Nanobody designs against a RidA family protein from Eubacteriales

Target sequence: MAIRRFESNGRYSKVVEHNGILYISGQVCKDPSGDIKAQTAQTLERIEEALLKYGSDKEHMLSATVYIKDMALFKEMNSVYDAWVVKDNEPARACVEAKLASPSILVEISCIAAVK

Starting nanobody, numbered sequentially along the chain: QVQLVESGGGLVQAGGSLRLSCAASGSIFSTFSDGWYRQAPGKERELVAAILSSGSTYYADSVKGRFTISRDNAKNTVYLQMNSLKPEDTAVYYCNFFALTRERGKTVAGEYWGKGTPVTVSS

Predicted complex (target, then binder):
Amino acid sequence: MAIRRFESNGRYSKVVEHNGILYISGQVCKDPSGDIKAQTAQTLERIEEALLKYGSDKEHMLSATVYIKDMALFKEMNSVYDAWVVKDNEPARACVEAKLASPSILVEISCIAAVK
Amino acid sequence: QVQLVESGGGLVQAGGSLRLSCAASGSIFSTFSDGWYRQAPGKERELVAAILSSGSTYYADSVKGRFTISRDNAKNTVYLQMNSLKPEDTAVYYCNFFALTRERGKTVAGEYWGKGTPVTVSS
Repeated sequence: MAIRRFESNGRYSKVVEHNGILYISGQVCKDPSGDIKAQTAQTLERIEEALLKYGSDKEHMLSATVYIKDMALFKEMNSVYDAWVVKDNEPARACVEAKLASPSILVEISCIAAVK
Repeated sequence: QVQLVESGGGLVQAGGSLRLSCAASGSIFSTFSDGWYRQAPGKERELVAAILSSGSTYYADSVKGRFTISRDNAKNTVYLQMNSLKPEDTAVYYCNFFALTRERGKTVAGEYWGKGTPVTVSS
């Protein structure tokens, strides 16, 4: 099956599809002035937008990698993530601390999903 | 607390139209992904349509071109316009919001579901 690349910008593709698997680039919030809860909700919405646009949904996530600026934010980030994720369809997950591209960005999430 | 109230369901002849409404009450100050699901007897609940805060919409293949989702942010209300209805559209329709609310001075994320509104499409 051919590799399909979507929303490419010369450096990366927002989404790559191969053999029914979506690889979604790391997403961050639109408005980095918000706290960790607002940023997490916006980031998850952008993940969900990509899933829906390319033939998946949050029930078909396989893997999520959460990059968090500071582990002190872990509980509050999870309070949003846990409300969003579909029970019994949770993806494999890693959550790690990382210095993100901008100091105002508190969370970044990348995702791998199966196409429906 | 947030409560979702669906309205607009009922019995309609095949080829007809219905408009579903879902109004949210309570202390919602940000909504994100909002949608309509349906569940026919003996079937799993399926996503019918979604609208994101960006205004982007998604539709299941079975309803694309016939159904339109829209949102009125001032009223915290999501609509589903259902045209050219078929007997296979018969189901209970549920609205769903993912939102941030303020509860006792704290921001709380939640997924909220309505109780459902039955739609029956007769041949």

Nothing here is measured: all structures and effects on binding are computed predictions.

Design 1. The predicted binding call for Y58H is a loss. Binder Y58, in CDR2, rests against target L52. Histidine keeps that contact and adds a hydrogen bond to the same residue's backbone, but the smaller, more polar ring may cover the leucine less well. The starting sequence remains the parent.

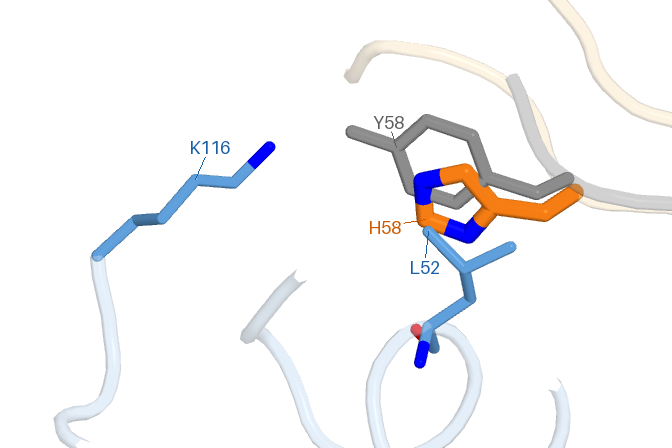
Y58H near target L52 and K116, with the old side chain gray, the new one orange and target residues blue. In every panel, a dashed line is a polar contact in that particular model; the description keeps to bonds found in a majority of the models.

Design 2. Owing to S54F, the modelled complex weakens sharply. Serine 54 in CDR2 hydrogen-bonds to target E49, whereas the variant has no reliable docking. Phenylalanine lacks the hydroxyl and may be too bulky beside this carboxylate. The replacement is dropped.

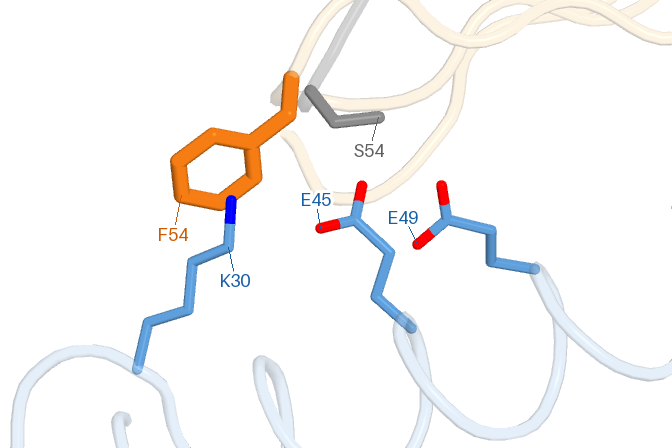
S54F laid onto the parent's pose, with target K30, E45 and E49.

Design 3. If F29L, S33I and L52F were made, predicted binding would improve. In CDR1, position 29 has no lasting target contact before or after, while I33 trades serine's hydrogen bond to target E48 for packing against E45 and E48. In CDR2, F52 lies against target E45 and E49, as leucine did. Binder framework residue L47 gains contact with target L52, and binder F98 loses target A83. Larger nonpolar groups may better cover the glutamates' aliphatic stems, although no single replacement can be credited. All three enter the parent sequence.

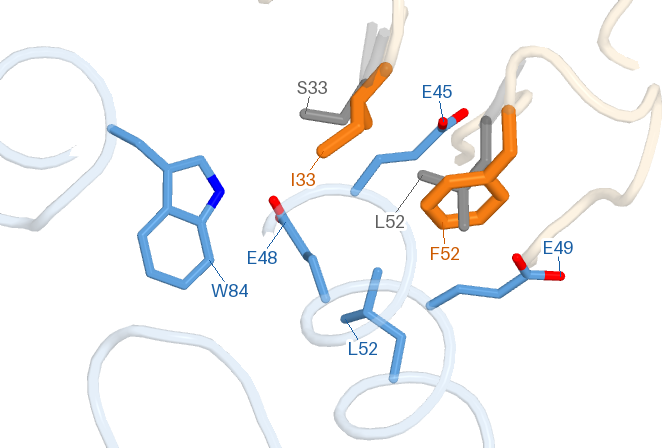
L52F and S33I with target E45, E48, E49, L52 and W84.

Design 4. In the computational screen, K106E is predicted to leave binding about unchanged. The CDR3 lysine makes no persistent target contact, while glutamate forms a salt bridge with target K37. The pair may be exposed enough that it barely repays the water it displaces. The parent sequence keeps K106.

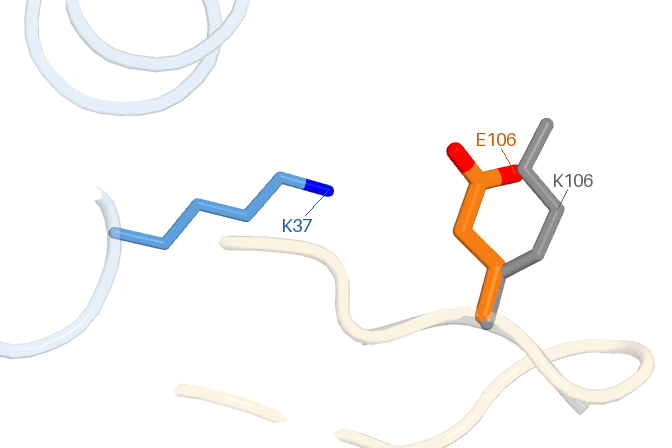
K106E beside target K37.

Design 5. Flag on F52R, F98W and A109V: a large predicted affinity loss. In the parent sequence, F52 covers target E45 and E49, while in CDR3, F98 meets target A41 and W84, and A109 meets V80. The variant cannot be placed with confidence. Arginine might seem suited to the glutamates, but it removes an aromatic face, and the two larger CDR3 side chains may crowd the target helices. None is kept.

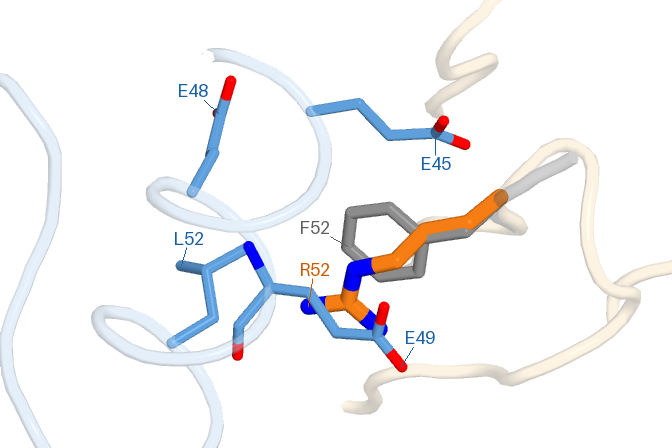
F52R laid onto the parent's pose, with target E45, E48, E49 and L52.

Design 6. If the binder undergoes S56Y, its complex is expected to form much less readily. Serine 56 in CDR2 hydrogen-bonds to target E49. The variant docks differently, with tyrosine against target K58, E59 and V86 and hydrogen-bonded to E59. The long ring probably cannot fit where the short hydroxyl does. S56 stays.

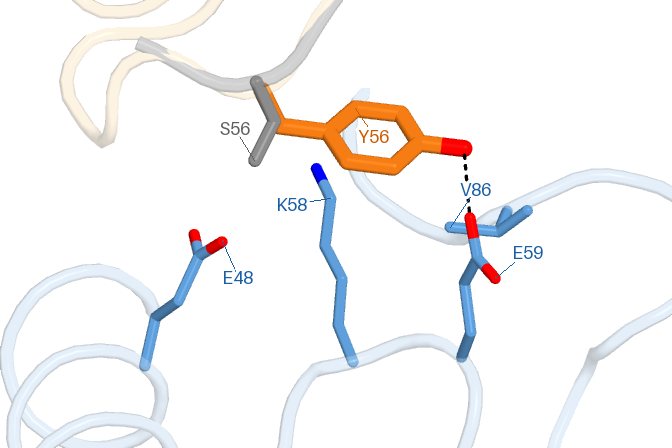
S56Y with the old binder laid onto the new pose, showing target E48, K58, E59 and V86.

Design 7. The predicted binding call for S53V, F98L and A109N is a large loss, and no dependable pose emerges. Binder S53, in CDR2, bonds to target E45 through both backbone and side chain, and valine cannot supply the latter bond. Leucine removes the aromatic ring from target A41 and W84, while asparagine brings a polar amide to the site by target V80. Any of these could be responsible, and all are dropped.

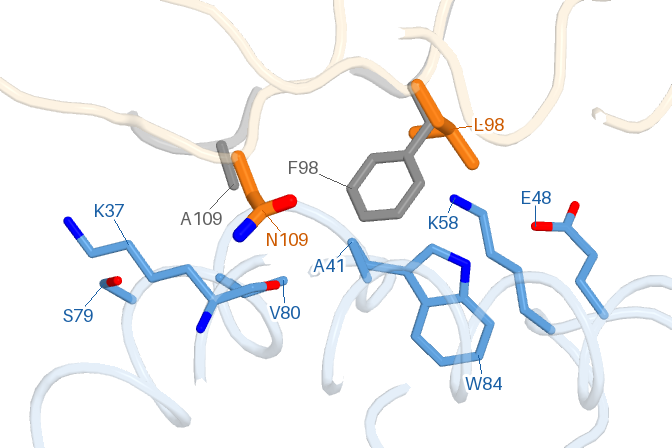
A109N and F98L laid onto the parent's pose, with target K37, A41, V80, W84 and nearby residues.

Design 8. Owing to I33V, F98I and L100E, the predicted complex weakens greatly, and its arrangement is uncertain. Valine shortens the side chain covering target E45 and E48, and isoleucine replaces the ring at target A41 and W84. In CDR3, L100 lies against target K37 and A38. Glutamate could in principle pair with that lysine, but it gives up nonpolar surface. Lost packing is a plausible shared cause. The parent sequence stands.

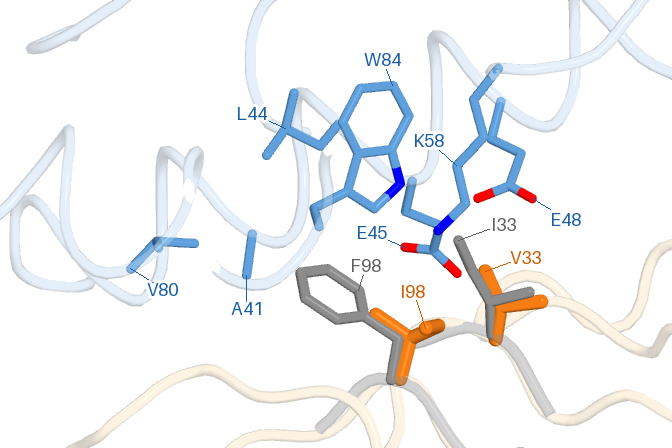
F98I and I33V laid onto the parent's pose, with target A41, E45, E48, W84 and nearby residues.

Design 9. If F52L, S53T and S54T were made, binding would probably be compromised, according to the prediction. Binder L52 still meets target E45 and E49, and T53 keeps both hydrogen bonds to E45 while adding packing. Position 54, now only grazing target E45 and E49 as serine, grazes K30 and E49 as threonine. Binder I33 swaps packing on E45 for a backbone hydrogen bond, and F98 gains target V80 and A83. These contacts do not explain the loss, though it fits a preference for phenylalanine at 52. Nothing is carried forward.

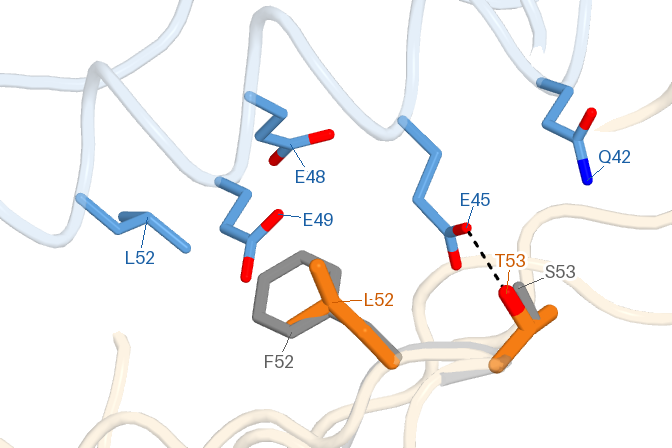
F52L and S53T with target Q42, E45, E48, E49 and L52.

Design 10. In the screen, F32W, T107L and G110S are predicted to weaken binding greatly. In CDR1, tryptophan keeps F32's contacts with target A41 and E45 but loses Q42. In CDR3, L107 retains threonine's packing and backbone hydrogen bond with target K37, and S110, like glycine, only brushes A83. Binder F98 gains target V80 and A83. The indole may fit poorly, or the loop may need glycine's flexibility, but so little changes that the size of the loss is unexplained. All three are dropped.

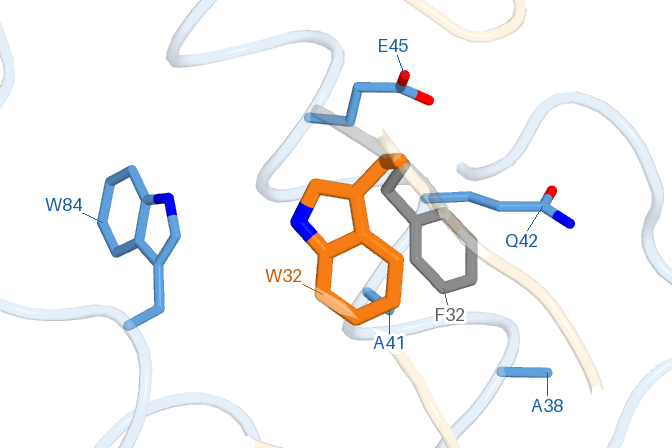
F32W with target A38, A41, Q42, E45 and W84.

Design 11. Flag on E111T: a predicted affinity gain. The CDR3 glutamate forms a salt bridge with target K58. Threonine gives this up and hydrogen-bonds to the backbone of target A83, while binder F98 gains contact with target L44. A short, neutral side chain may let the loop settle closer to the helices, outweighing the charge pair. T111 joins the parent sequence.

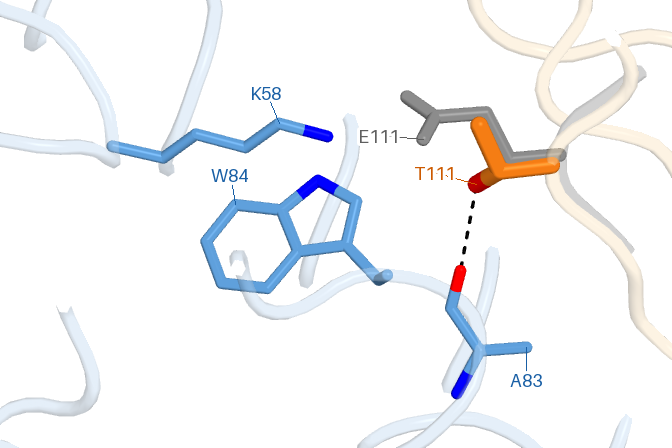
E111T with target K58, A83 and W84.

Design 12. If the binder undergoes Y58W, A109I and G110T, its complex is predicted to form far less readily. The pose changes. W58 loses tyrosine's hold on target L52, position 109 moves from target V80 to K37 and A38, and T110 loses glycine's faint contact with A83. Each replacement adds bulk, which may prevent the original fit. The parent sequence is unchanged.

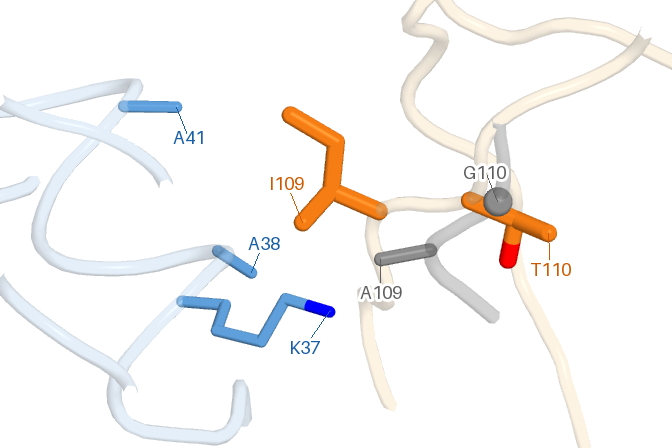
A109I and G110T with the old binder laid onto the new pose, showing target K37, A38 and A41.

Design 13. The predicted binding call for F32E, F52R and L100Y is a large loss, with the binder docked differently. Position 32 goes from target A41, Q42 and E45 to K37 and A41, with its new negative charge near target D35. R52 leaves the target's glutamates, pairing with its D31, hydrogen-bonding to its S33 and touching G34 and A38. Position 100 moves from target A38 to A83. Charging two aromatic sites probably undermines the original packing. None is kept.

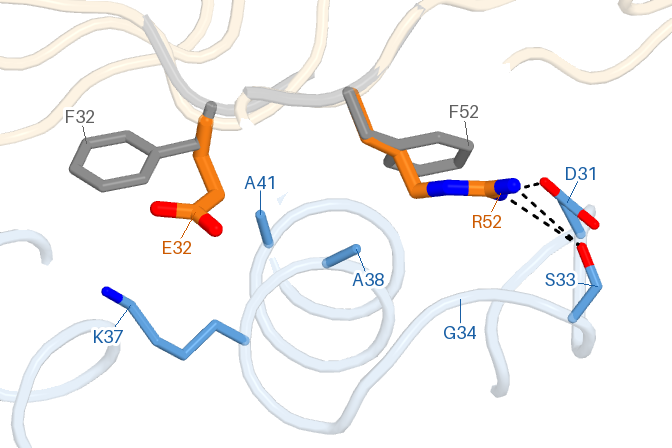
F32E and F52R with the old binder laid onto the new pose, showing target D31, S33, G34, K37, A38 and A41.

Design 14. With L29S, F32Y and E103V, the modelled complex stays about as strong as before. Binder positions 29 and 103 make no sustained target contact in either form. Y32 preserves phenylalanine's contacts with target A41, Q42 and E45, and binder L100 gains A41. Keeping a six-membered ring at 32 appears to preserve the fit. The parent sequence is retained.

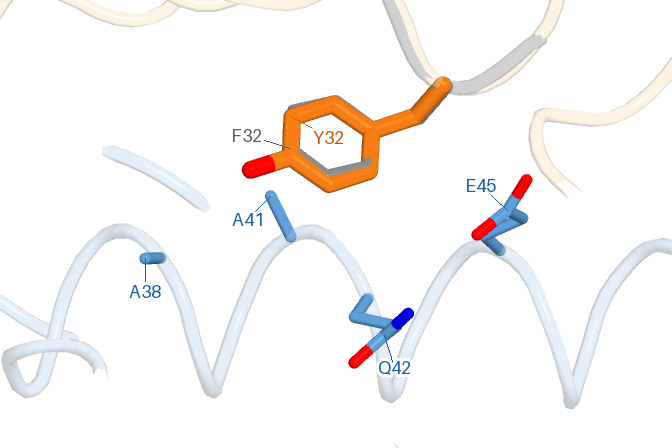
F32Y with target A38, A41, Q42 and E45.

Design 15. If F32I, S53R and F98I were made, predicted binding would be severely compromised, with no trustworthy docking. The isoleucines remove the rings against target A41, Q42 and E45 and against A41, L44 and W84. Arginine at 53 complements target E45 in charge but may be too long for serine's close hydrogen bonding. Their effects cannot be separated, and all are dropped.

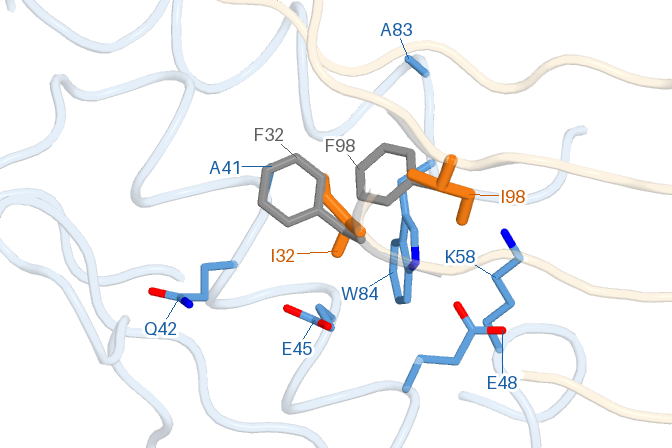
F98I and F32I laid onto the parent's pose, with target A41, Q42, E45, W84 and nearby residues.

Design 16. In the screen, F52Q is predicted to weaken binding greatly. Phenylalanine lies across target E45 and E49, and with glutamine the model finds no convincing placement. This lone replacement suggests that the site needs nonpolar cover despite its acidic neighbours, consistent with the designs carrying leucine or arginine here. F52 stays.

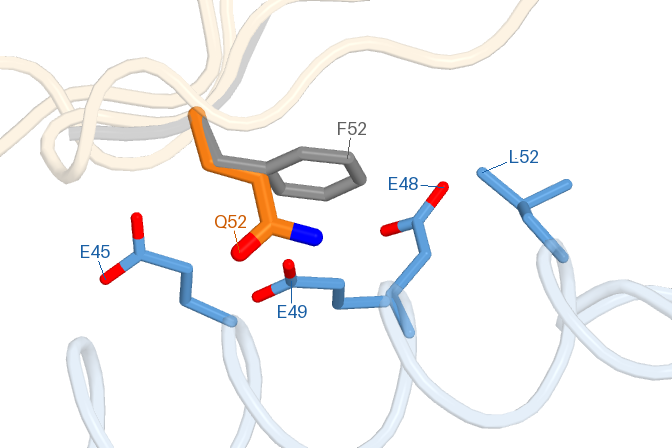
F52Q laid onto the parent's pose, with target E45, E48, E49 and L52.

The best sequence is design 11, carrying F29L, S33I, L52F and E111T. It is predicted to bind far better than the start, with a confidently modelled interface.

Final sequence: QVQLVESGGGLVQAGGSLRLSCAASGSILSTFIDGWYRQAPGKERELVAAIFSSGSTYYADSVKGRFTISRDNAKNTVYLQMNSLKPEDTAVYYCNFFALTRERGKTVAGTYWGKGTPVTVSS

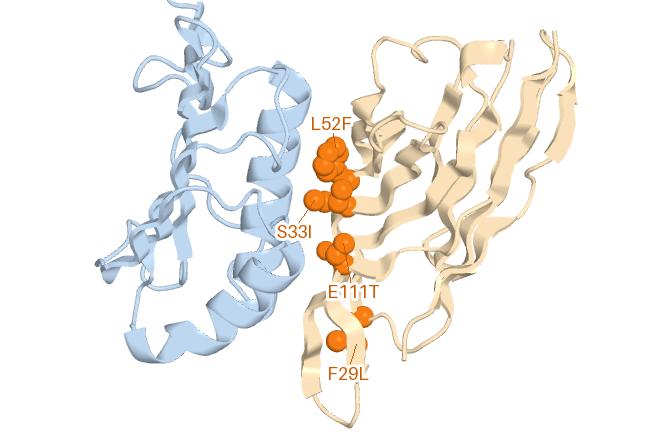
The whole final complex, with the target pale blue, the binder pale orange and side chains that differ from the start as orange spheres.

For this target, the predictions favor nonpolar cover of its helices, edged by short hydrogen-bonding groups. Along the acidic helix, the binder does best with phenylalanine or tyrosine at 32, isoleucine at 33 and phenylalanine at 52. Binder S53 and S56 bond to target E45 and E49, while binder Y58 and L47 cover target L52. In CDR3, the favored set is F98 against target A41, L44 and W84, L100 at A38, the T107 backbone at K37, a small A109 at V80, and T111 at the A83 backbone.

The predictions argue against bulky rings at binder 54 and 56, histidine at 58 and polar side chains at 52. Replacing F98 or enlarging 109 or 110 also fares poorly, though only ever alongside other replacements. Salt bridges alone are a weak guide: adding one at 106 changes little, and the design that gives one up at 111 is predicted to bind better.